Interviewer: The target is a Hahella protein annotated as "polyketide synthase modules and related protein", possibly a single domain of it: MKLEKEYIVSFILDRASELTKTSREQLIGDTALASIGVDSLYAVLICGRLEDHFGIEIEPILMFEHRTANEVADALLKMAQPV

The starting binder is a nanobody, numbered sequentially along its chain: QVQLQESGGGLVQAGGSLRLSCAASGRTSILRAMGWFRQAPGKEREFVAAIFLSSGKTKYVDSVKGRFTISRDNSKNTVYLEMNSLKPEDTAVYYCGAASGRLVVITEPEQYQYWGQGTQVTVSS

This is the structural model for those sequences.
């Protein structure tokens, strides 16, 4: 599975919509996830689904350090870059 | 400075079983994941199965789910691929890969820095 920003962002927003029962159409990459009801439990669940879908391991703290799907995706892409 | 040695390949009848092993030596402490890829003649190397070495989490390509099992023996720096219910389409050279780095996409061969020599698996009908 390729790590591409638009795909990561869409995946996160789809999962957030499902968990919070928020209309997917209301969500964009810069939506503050906490403002729509993504709490610490939901963040951990989204993290696990990211791991399973993309074949990666990420620390759940990543979801807490960033407010939006765009920010999470940017962090993941940076971590995947060669040093 | 990681060397990988594969073993266990061979010729087997359809429906049969094989167990592949991949032993890692050298600077193995840097490794985050190990996996199996396969390549049939005229085709690209494809992902088969992989395991994250710290967590033990696994991922499989859909075509082998339920038939293949990847596992690791932490004390021996060795991963295994148990291959059951083998089919002629499983015929390929199987390569063991090992990956280091901050974040590894375990399904992507370009994420792996170390490779074994490959071991042939041939499944006859």
């Amino acid at each position: 599975m390729k790590l591409e920003k638009e795909y990561i962002v869409s995946f996160i927003l789809d999962r957030a919509s499902e968990l919070t029962k928020t209309s997917r159409e209301q969500l964009i990459g810069d939506t503050a996830l906490a403002s729509i009801g993504v709490d610490s439990l939901y963040a951990v669940l989204i993290c696990g689904r990211l791991e399973d879908h993309f074949g990666i391991e990420i620390e759940p703290i990543l979801m807490f350090e960033h407010r939006t799907a765009n920010e999470v995706a940017d962090a993941l892409l940076k971590m995947a870059q060669p040093v | 400075q990681v060397q990988l040695q594969e073993s266990g390949g061979g010729l087997v009848q359809a429906g049969g079983s094989l167990r592949l092993s991949c032993a890692a030596s050298g600077r193995t402490s840097i490794l985050r994941a190990m996996g199996w890829f396969r390549q049939a003649p005229g085709k690209e190397r494809e992902f088969v199965a992989a395991i994250f070495l710290s967590s033990g989490k696994t991922k499989y390509v859909d075509s082998v789910k339920g038939r293949f099992t990847i596992s690791r023996d932490n004390s021996k720096n060795t991963v295994y691929l148990e291959m059951n219910s083998l089919k002629p389409e499983d015929t390929a050279v199987y390569y063991c890969g090992a990956a280091s780095g901050r974040l590894v996409v375990i399904t992507e061969p370009e994420q792996y820095q170390y490779w074994g020599q490959g071991t042939q698996v041939t499944v006859s009908s």

Designer: Every structure and binding outcome here is a computational prediction rather than a measurement.

Interviewer: Round 1 makes p.Lys59Arg + p.Leu103Ile + p.Thr107Arg + p.Glu108Ser in the binder. In CDR2, Lys59 hydrogen-bonds to the target's Asp52 backbone and rests on Gly55. In CDR3, Leu103 lies against target Ile56, Met79 and Ala80, while Thr107 and Glu108 hydrogen-bond to the Met1 backbone. Does predicted binding drop?

Designer: Yes, it drops, so the starting design remains the parent, our best so far. Arg59 forms a salt bridge with Asp52, and Ile103 gains a backbone bond to Met79 but loses Ala80. Arg107 moves to Gly55 and Ser108 only grazes Met1. Losing the bonds to Met1 may outweigh the gains.

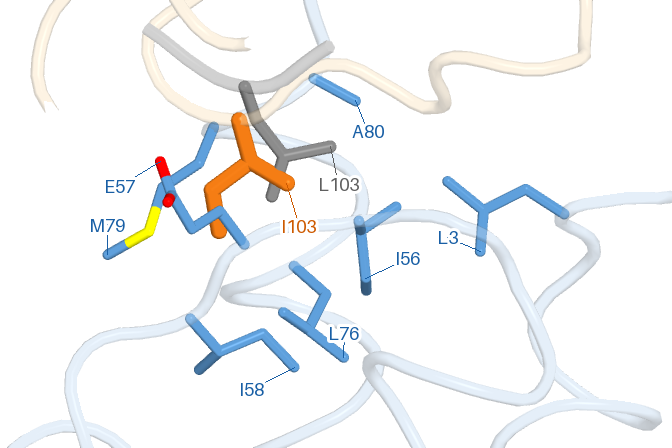
Binder p.Leu103Ile near target Ile56, Met79 and Ala80, with the old side chain gray, the new one orange and target residues blue. The close-ups each come from a single predicted structure, whose polar contacts are dashed; the text goes by what most predictions agree on, which may be fewer bonds.

Interviewer: Round 2 is p.Arg102Tyr + p.Glu108Tyr. Binder Arg102 leans on target Met79, and Glu108 bonds to Met1. What is the predicted consequence for engagement?

Designer: Probably much weaker engagement, with no reliable placement of the binder. Rigid rings may fit poorly where flexible, charged side chains sat, though either mutation could be responsible.

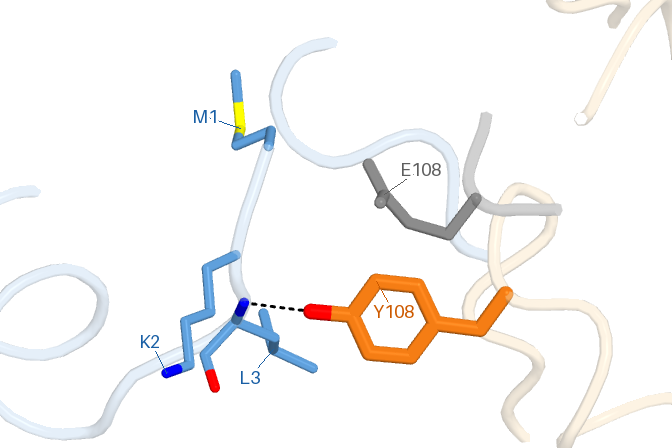
Binder p.Glu108Tyr beside target Met1, Lys2 and Leu3.

Interviewer: Round 3 is p.Arg102Gln + p.Leu103Ile + p.Val104Asp + p.Ile106Val. Besides the Met79 contact and Leu103's hydrophobic patch, this involves Val104, which brushes target Gly55 and Ile56, and Ile106, which sits on Gly55 and bonds to it backbone to backbone. Is predicted binding more or less avid?

Designer: Far less avid, and the model settles on no pose. Aspartate puts a charge beside a hydrophobic surface, which could be costly, but it is not tested alone.

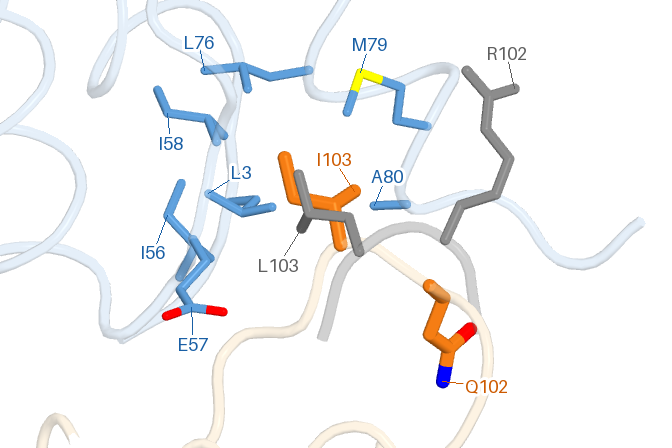
Binder p.Leu103Ile + p.Arg102Gln laid onto the parent's pose, near target Ile56, Leu76, Met79 and Ala80.

Interviewer: Round 4 is p.Phe52Tyr + p.Val105Gln. Binder Phe52 in CDR2 covers target Gly55, Ile56 and Glu57, and Val105 nestles against Leu3 and Ile56. Good or bad for predicted binding?

Designer: Very bad, with no dependable pose. Both mutations add polar groups around target Ile56, where they might shed water without finding a hydrogen-bond partner.

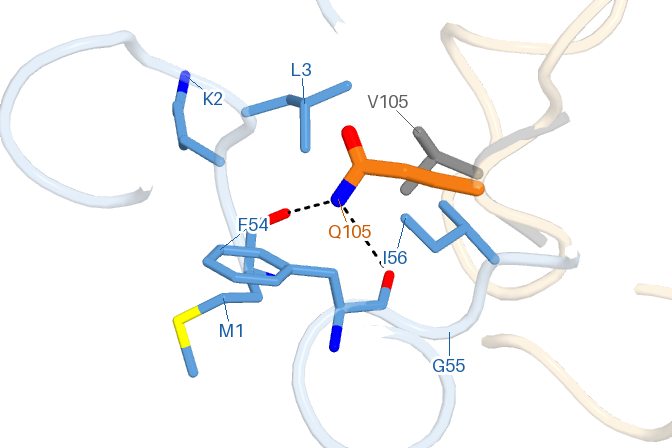
Binder p.Val105Gln near target Leu3, Phe54, Gly55 and Ile56.

Interviewer: Round 5 is p.Phe52Tyr + p.Ser55Arg + p.Lys59Ile + p.Thr107Phe. Along with Phe52's packing, this involves the hydrogen bonds from binder Ser55, Lys59 and Thr107 to target Glu57, Asp52 and Met1, respectively. Would the modelled grip loosen?

Designer: Yes, it would loosen, and the pose is uncertain. Isoleucine and phenylalanine side chains cannot donate hydrogen bonds, which may contribute. The parent stays.

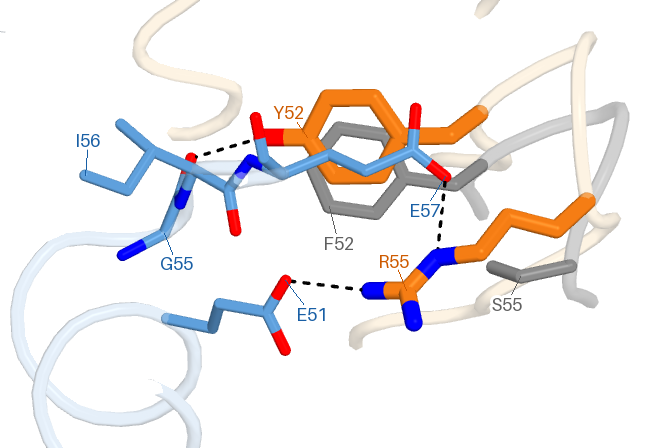
Binder p.Phe52Tyr + p.Ser55Arg near target Glu51, Gly55, Ile56 and Glu57.

Interviewer: Round 6 is p.Arg102Asn + p.Ile106Val, at the binder residues touching target Met79 and Gly55. Does predicted binding fall?

Designer: No, it holds about steady, and the parent is kept. Asn102 only skims Met79 and Val83, while Val106 preserves both the packing and the backbone bond at Gly55. That bond needs no particular side chain, which may explain the tolerance. Arginine seems dispensable at 102.

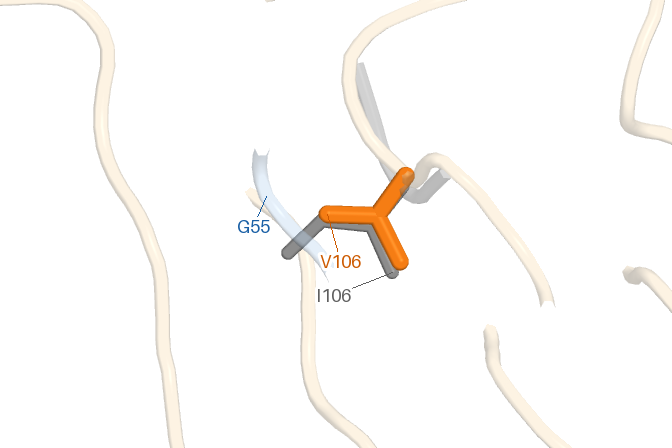
Binder p.Ile106Val beside target Gly55.

Interviewer: Round 7 is p.Leu103Ile + p.Glu108Gln. Binder Leu103 meets target Ile56, Met79 and Ala80, and Glu108 bonds to Met1. What do you expect for engagement?

Designer: Probably far weaker engagement, without a trustworthy pose. Isoleucine branches closer to the backbone, and glutamine removes a negative charge near the target's amino terminus. Either could matter, but round 1 changes both positions and keeps a pose, so the severity is unexplained.

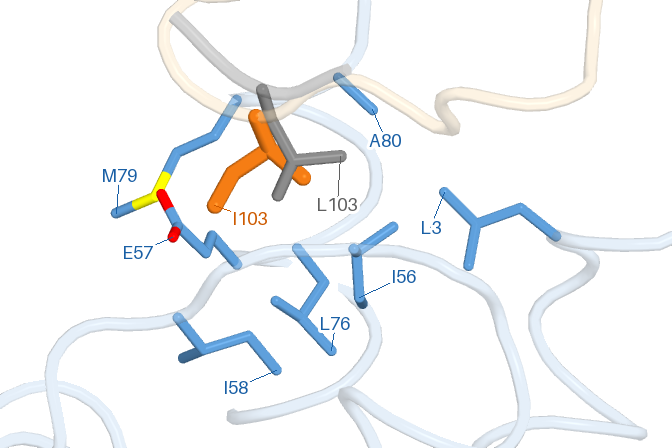
Binder p.Leu103Ile among target Ile56, Leu76, Met79 and Ala80.

Interviewer: Round 8 is p.Ala99Gly + p.Gly101Leu + p.Arg102Glu + p.Gln111His, all in CDR3. Arg102 rests on target Met79, and the others have no stable contact. Is the variant predicted to bind less or more avidly?

Designer: More avidly, and it becomes the parent. Leu101 reaches target Pro82, Glu102 still lies on Met79, His111 grazes Ala80, and Gly99 makes no steady contact. Binder Leu103 also shows a backbone bond to Met79. Added packing against proline's nonpolar ring is a plausible reason, but the credit belongs to the set.

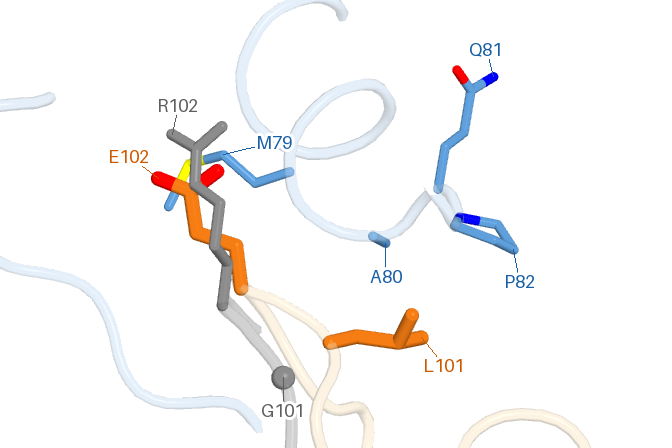
Binder p.Gly101Leu + p.Arg102Glu beside target Met79, Ala80, Gln81 and Pro82.

Interviewer: Round 9 tries p.Leu101Ile + p.Leu103Pro on that parent. Leu101 touches target Pro82, and Leu103 has its hydrophobic patch and the Met79 backbone bond. Good or bad for computed binding?

Designer: Very bad, and no pose is convincing. Proline lacks a backbone amide hydrogen, constrains the loop and has less reach than leucine, so it could disturb both bonding and packing.

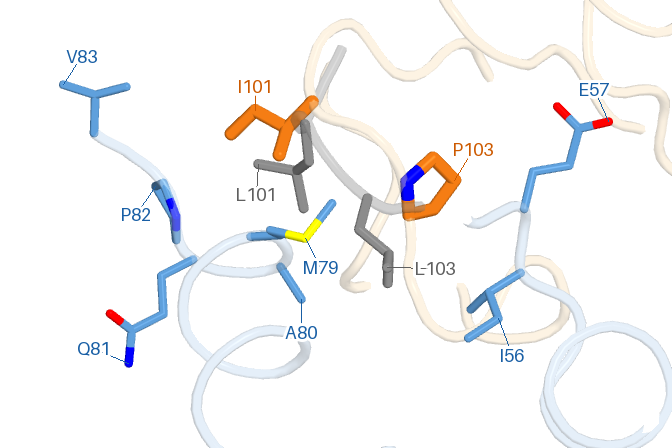
Binder p.Leu103Pro + p.Leu101Ile laid onto the parent's pose, near target Ile56, Met79, Ala80 and Pro82.

Interviewer: Round 10 is p.Leu101Pro + p.Leu103Tyr, at the same binder leucines facing target Pro82 and the Ile56 and Met79 patch. Would it be predicted to lose grip?

Designer: Yes, its grip would loosen sharply, leaving the pose unresolved. Tyrosine may be too bulky for the space leucine fills, and proline may bend the loop unfavorably.

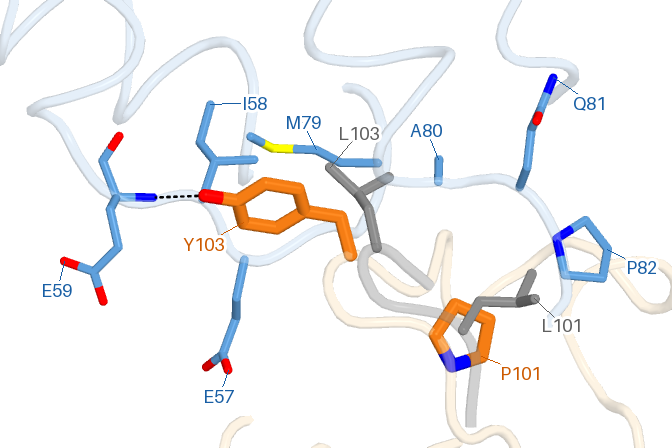
Binder p.Leu103Tyr + p.Leu101Pro near target Glu57, Met79, Ala80 and Pro82.

Interviewer: Round 11 is p.Lys57His + p.Val105Ser. In this parent, binder Lys57 in CDR2 forms a salt bridge with target Asp52, and Val105 contacts Leu3 and Ile56. Does modelled binding drop?

Designer: Yes, steeply, with no reliable pose. Histidine is shorter than lysine and mostly neutral, and serine offers little nonpolar surface, so both the charge pairing and the packing could suffer.

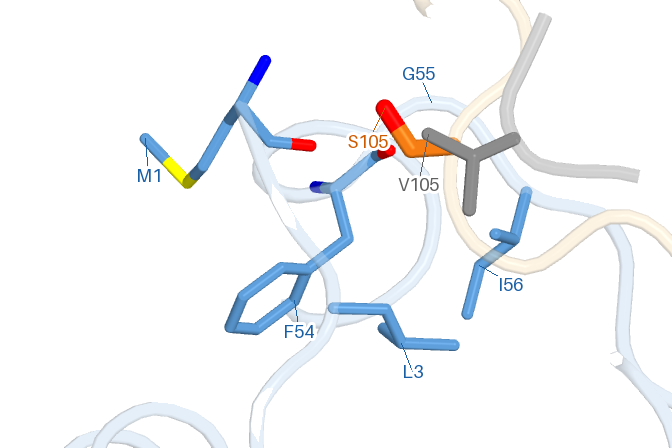
Binder p.Val105Ser laid onto the parent's pose, near target Leu3, Phe54 and Ile56.

Interviewer: Round 12 is p.Val105Thr + p.Glu110Gln. Binder Val105 sits against target Leu3 and Ile56, while Glu110 has no consistent contact. What is the forecast for engagement?

Designer: Probably much weaker engagement, and the binder's position is uncertain. Threonine has nearly valine's shape but swaps a methyl for a hydroxyl. Together with the glutamine and serine variants, that suggests this site wants a nonpolar residue, although each comes with another mutation.

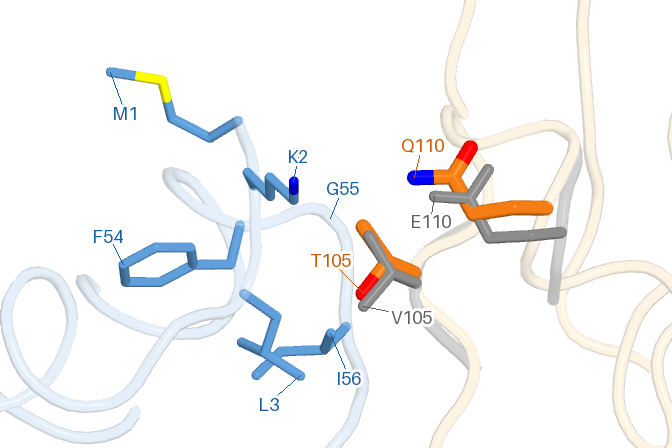
Binder p.Val105Thr + p.Glu110Gln near target Met1, Lys2, Leu3 and Ile56.

Interviewer: Round 13 is p.Ser55Pro + p.Thr107Leu. Binder Ser55 hydrogen-bonds to target Glu57, and Thr107 now only brushes Met1. More or less avid, as predicted?

Designer: Less avid, so the parent stands. Pro55 rests against Glu57 without a hydrogen bond, and Leu107 just grazes Gly55. Taking a donor away from the acidic side chain is a likely cost.

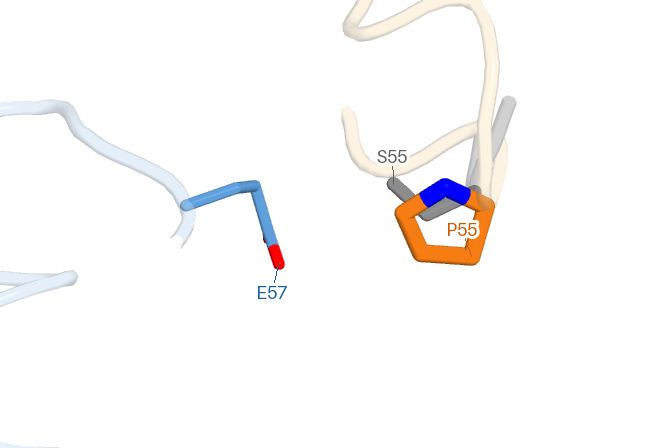
Binder p.Ser55Pro beside target Glu57.

Interviewer: Round 14 is p.Leu101Phe + p.Leu103Tyr, replacing the binder leucines on target Pro82 and on Ile56, Met79 and Ala80. Good or bad for expected binding?

Designer: Very bad, with no credible pose. Tyr103 is shared with round 10, which hints at crowding there, though Phe101 could contribute.

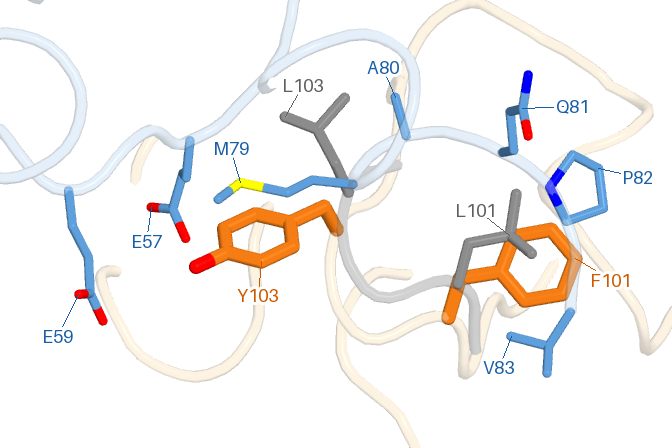
Binder p.Leu103Tyr + p.Leu101Phe near target Glu57, Met79, Ala80 and Pro82.

Interviewer: Round 15 is p.Ser55Thr + p.Leu101Asp + p.Val104Lys + p.Ile106Glu. Ser55 bonds to target Glu57, Leu101 touches Pro82, Val104 skims Gly55 and Ile56, and Ile106 packs and bonds at Gly55. Would the predicted grip slip?

Designer: Yes, greatly, and the model finds no firm pose. Threonine keeps a hydroxyl, so I suspect the charges replacing CDR3's nonpolar residues, which would be costly to bury.

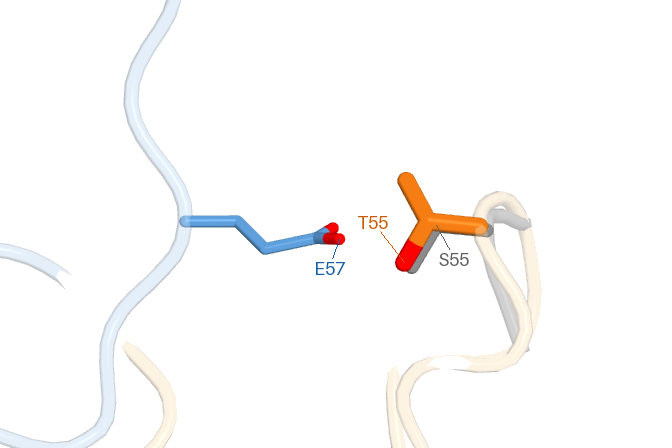
Binder p.Ser55Thr laid onto the parent's pose, beside target Glu57.

Interviewer: Round 16 is p.Thr58Ala + p.Leu101Thr. Binder Thr58 in CDR2 has no steady contact, and Leu101 lies on target Pro82. Does predicted binding drop?

Designer: No, it climbs, and both mutations are kept. Thr101 contacts target Ala80 and Gln81 as well as Pro82, so a compact side chain may settle closer to this stretch. Ala58 still makes no stable contact, but an indirect effect is possible.

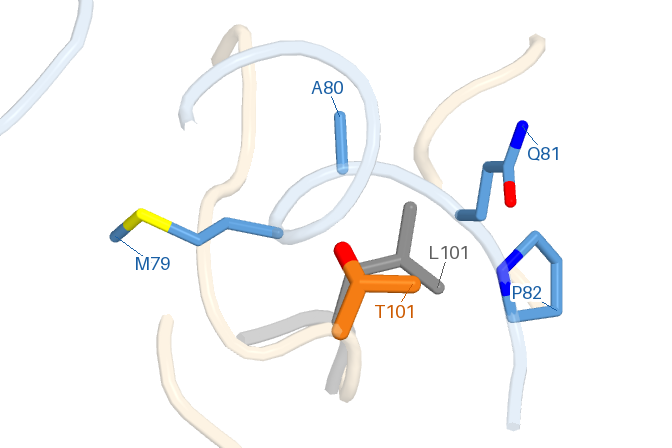
Binder p.Leu101Thr beside target Met79, Ala80, Gln81 and Pro82.

Interviewer: Which design is best overall?

Designer: That one, carrying p.Thr58Ala + p.Ala99Gly + p.Gly101Thr + p.Arg102Glu + p.Gln111His. It is predicted to bind far better than the start, with moderate confidence in the interface. Its sequence is: QVQLQESGGGLVQAGGSLRLSCAASGRTSILRAMGWFRQAPGKEREFVAAIFLSSGKAKYVDSVKGRFTISRDNSKNTVYLEMNSLKPEDTAVYYCGAGSTELVVITEPEHYQYWGQGTQVTVSS

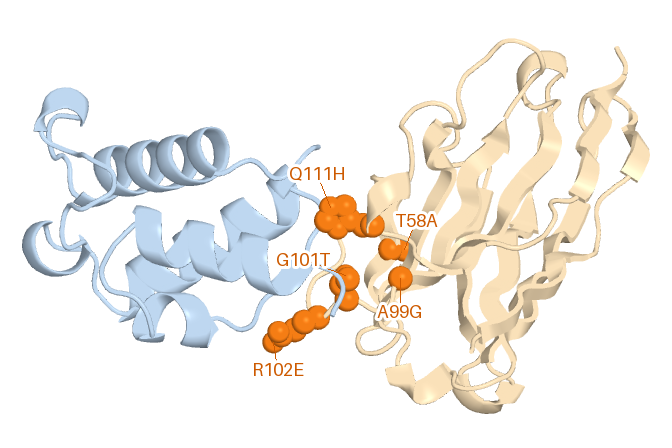
The final complex, with the target pale blue, the binder pale orange and side chains that differ from the start as orange spheres.

Interviewer: What does this target want from a binder?

Designer: The predictions favor a nonpolar CDR3 center, with Leu103 against target Ile56, Leu76, Met79 and Ala80, and Val105 against Leu3 and Ile56. Backbone bonds run from binder 102 and 103 to target Met79, and from 106 to Gly55. Position 102 accepts either charge, 106 takes isoleucine or valine, and threonine at 101 suits the target's Ala80 to Pro82 stretch.

Around that center, they favor binder Phe52 over target Ile56 and Glu57, a small hydrogen-bond donor at 55 for Glu57, and lysines at 57 and 59 facing Asp52. Binder Glu108 bonds to target Met1, and Glu110 forms a salt bridge with Lys2 in the final model.

They disfavor polar residues at 105, replacing Leu103 or Glu108, tyrosine at 52, and charges at 104 or 106. Every round combines mutations, so each of these preferences remains an inference.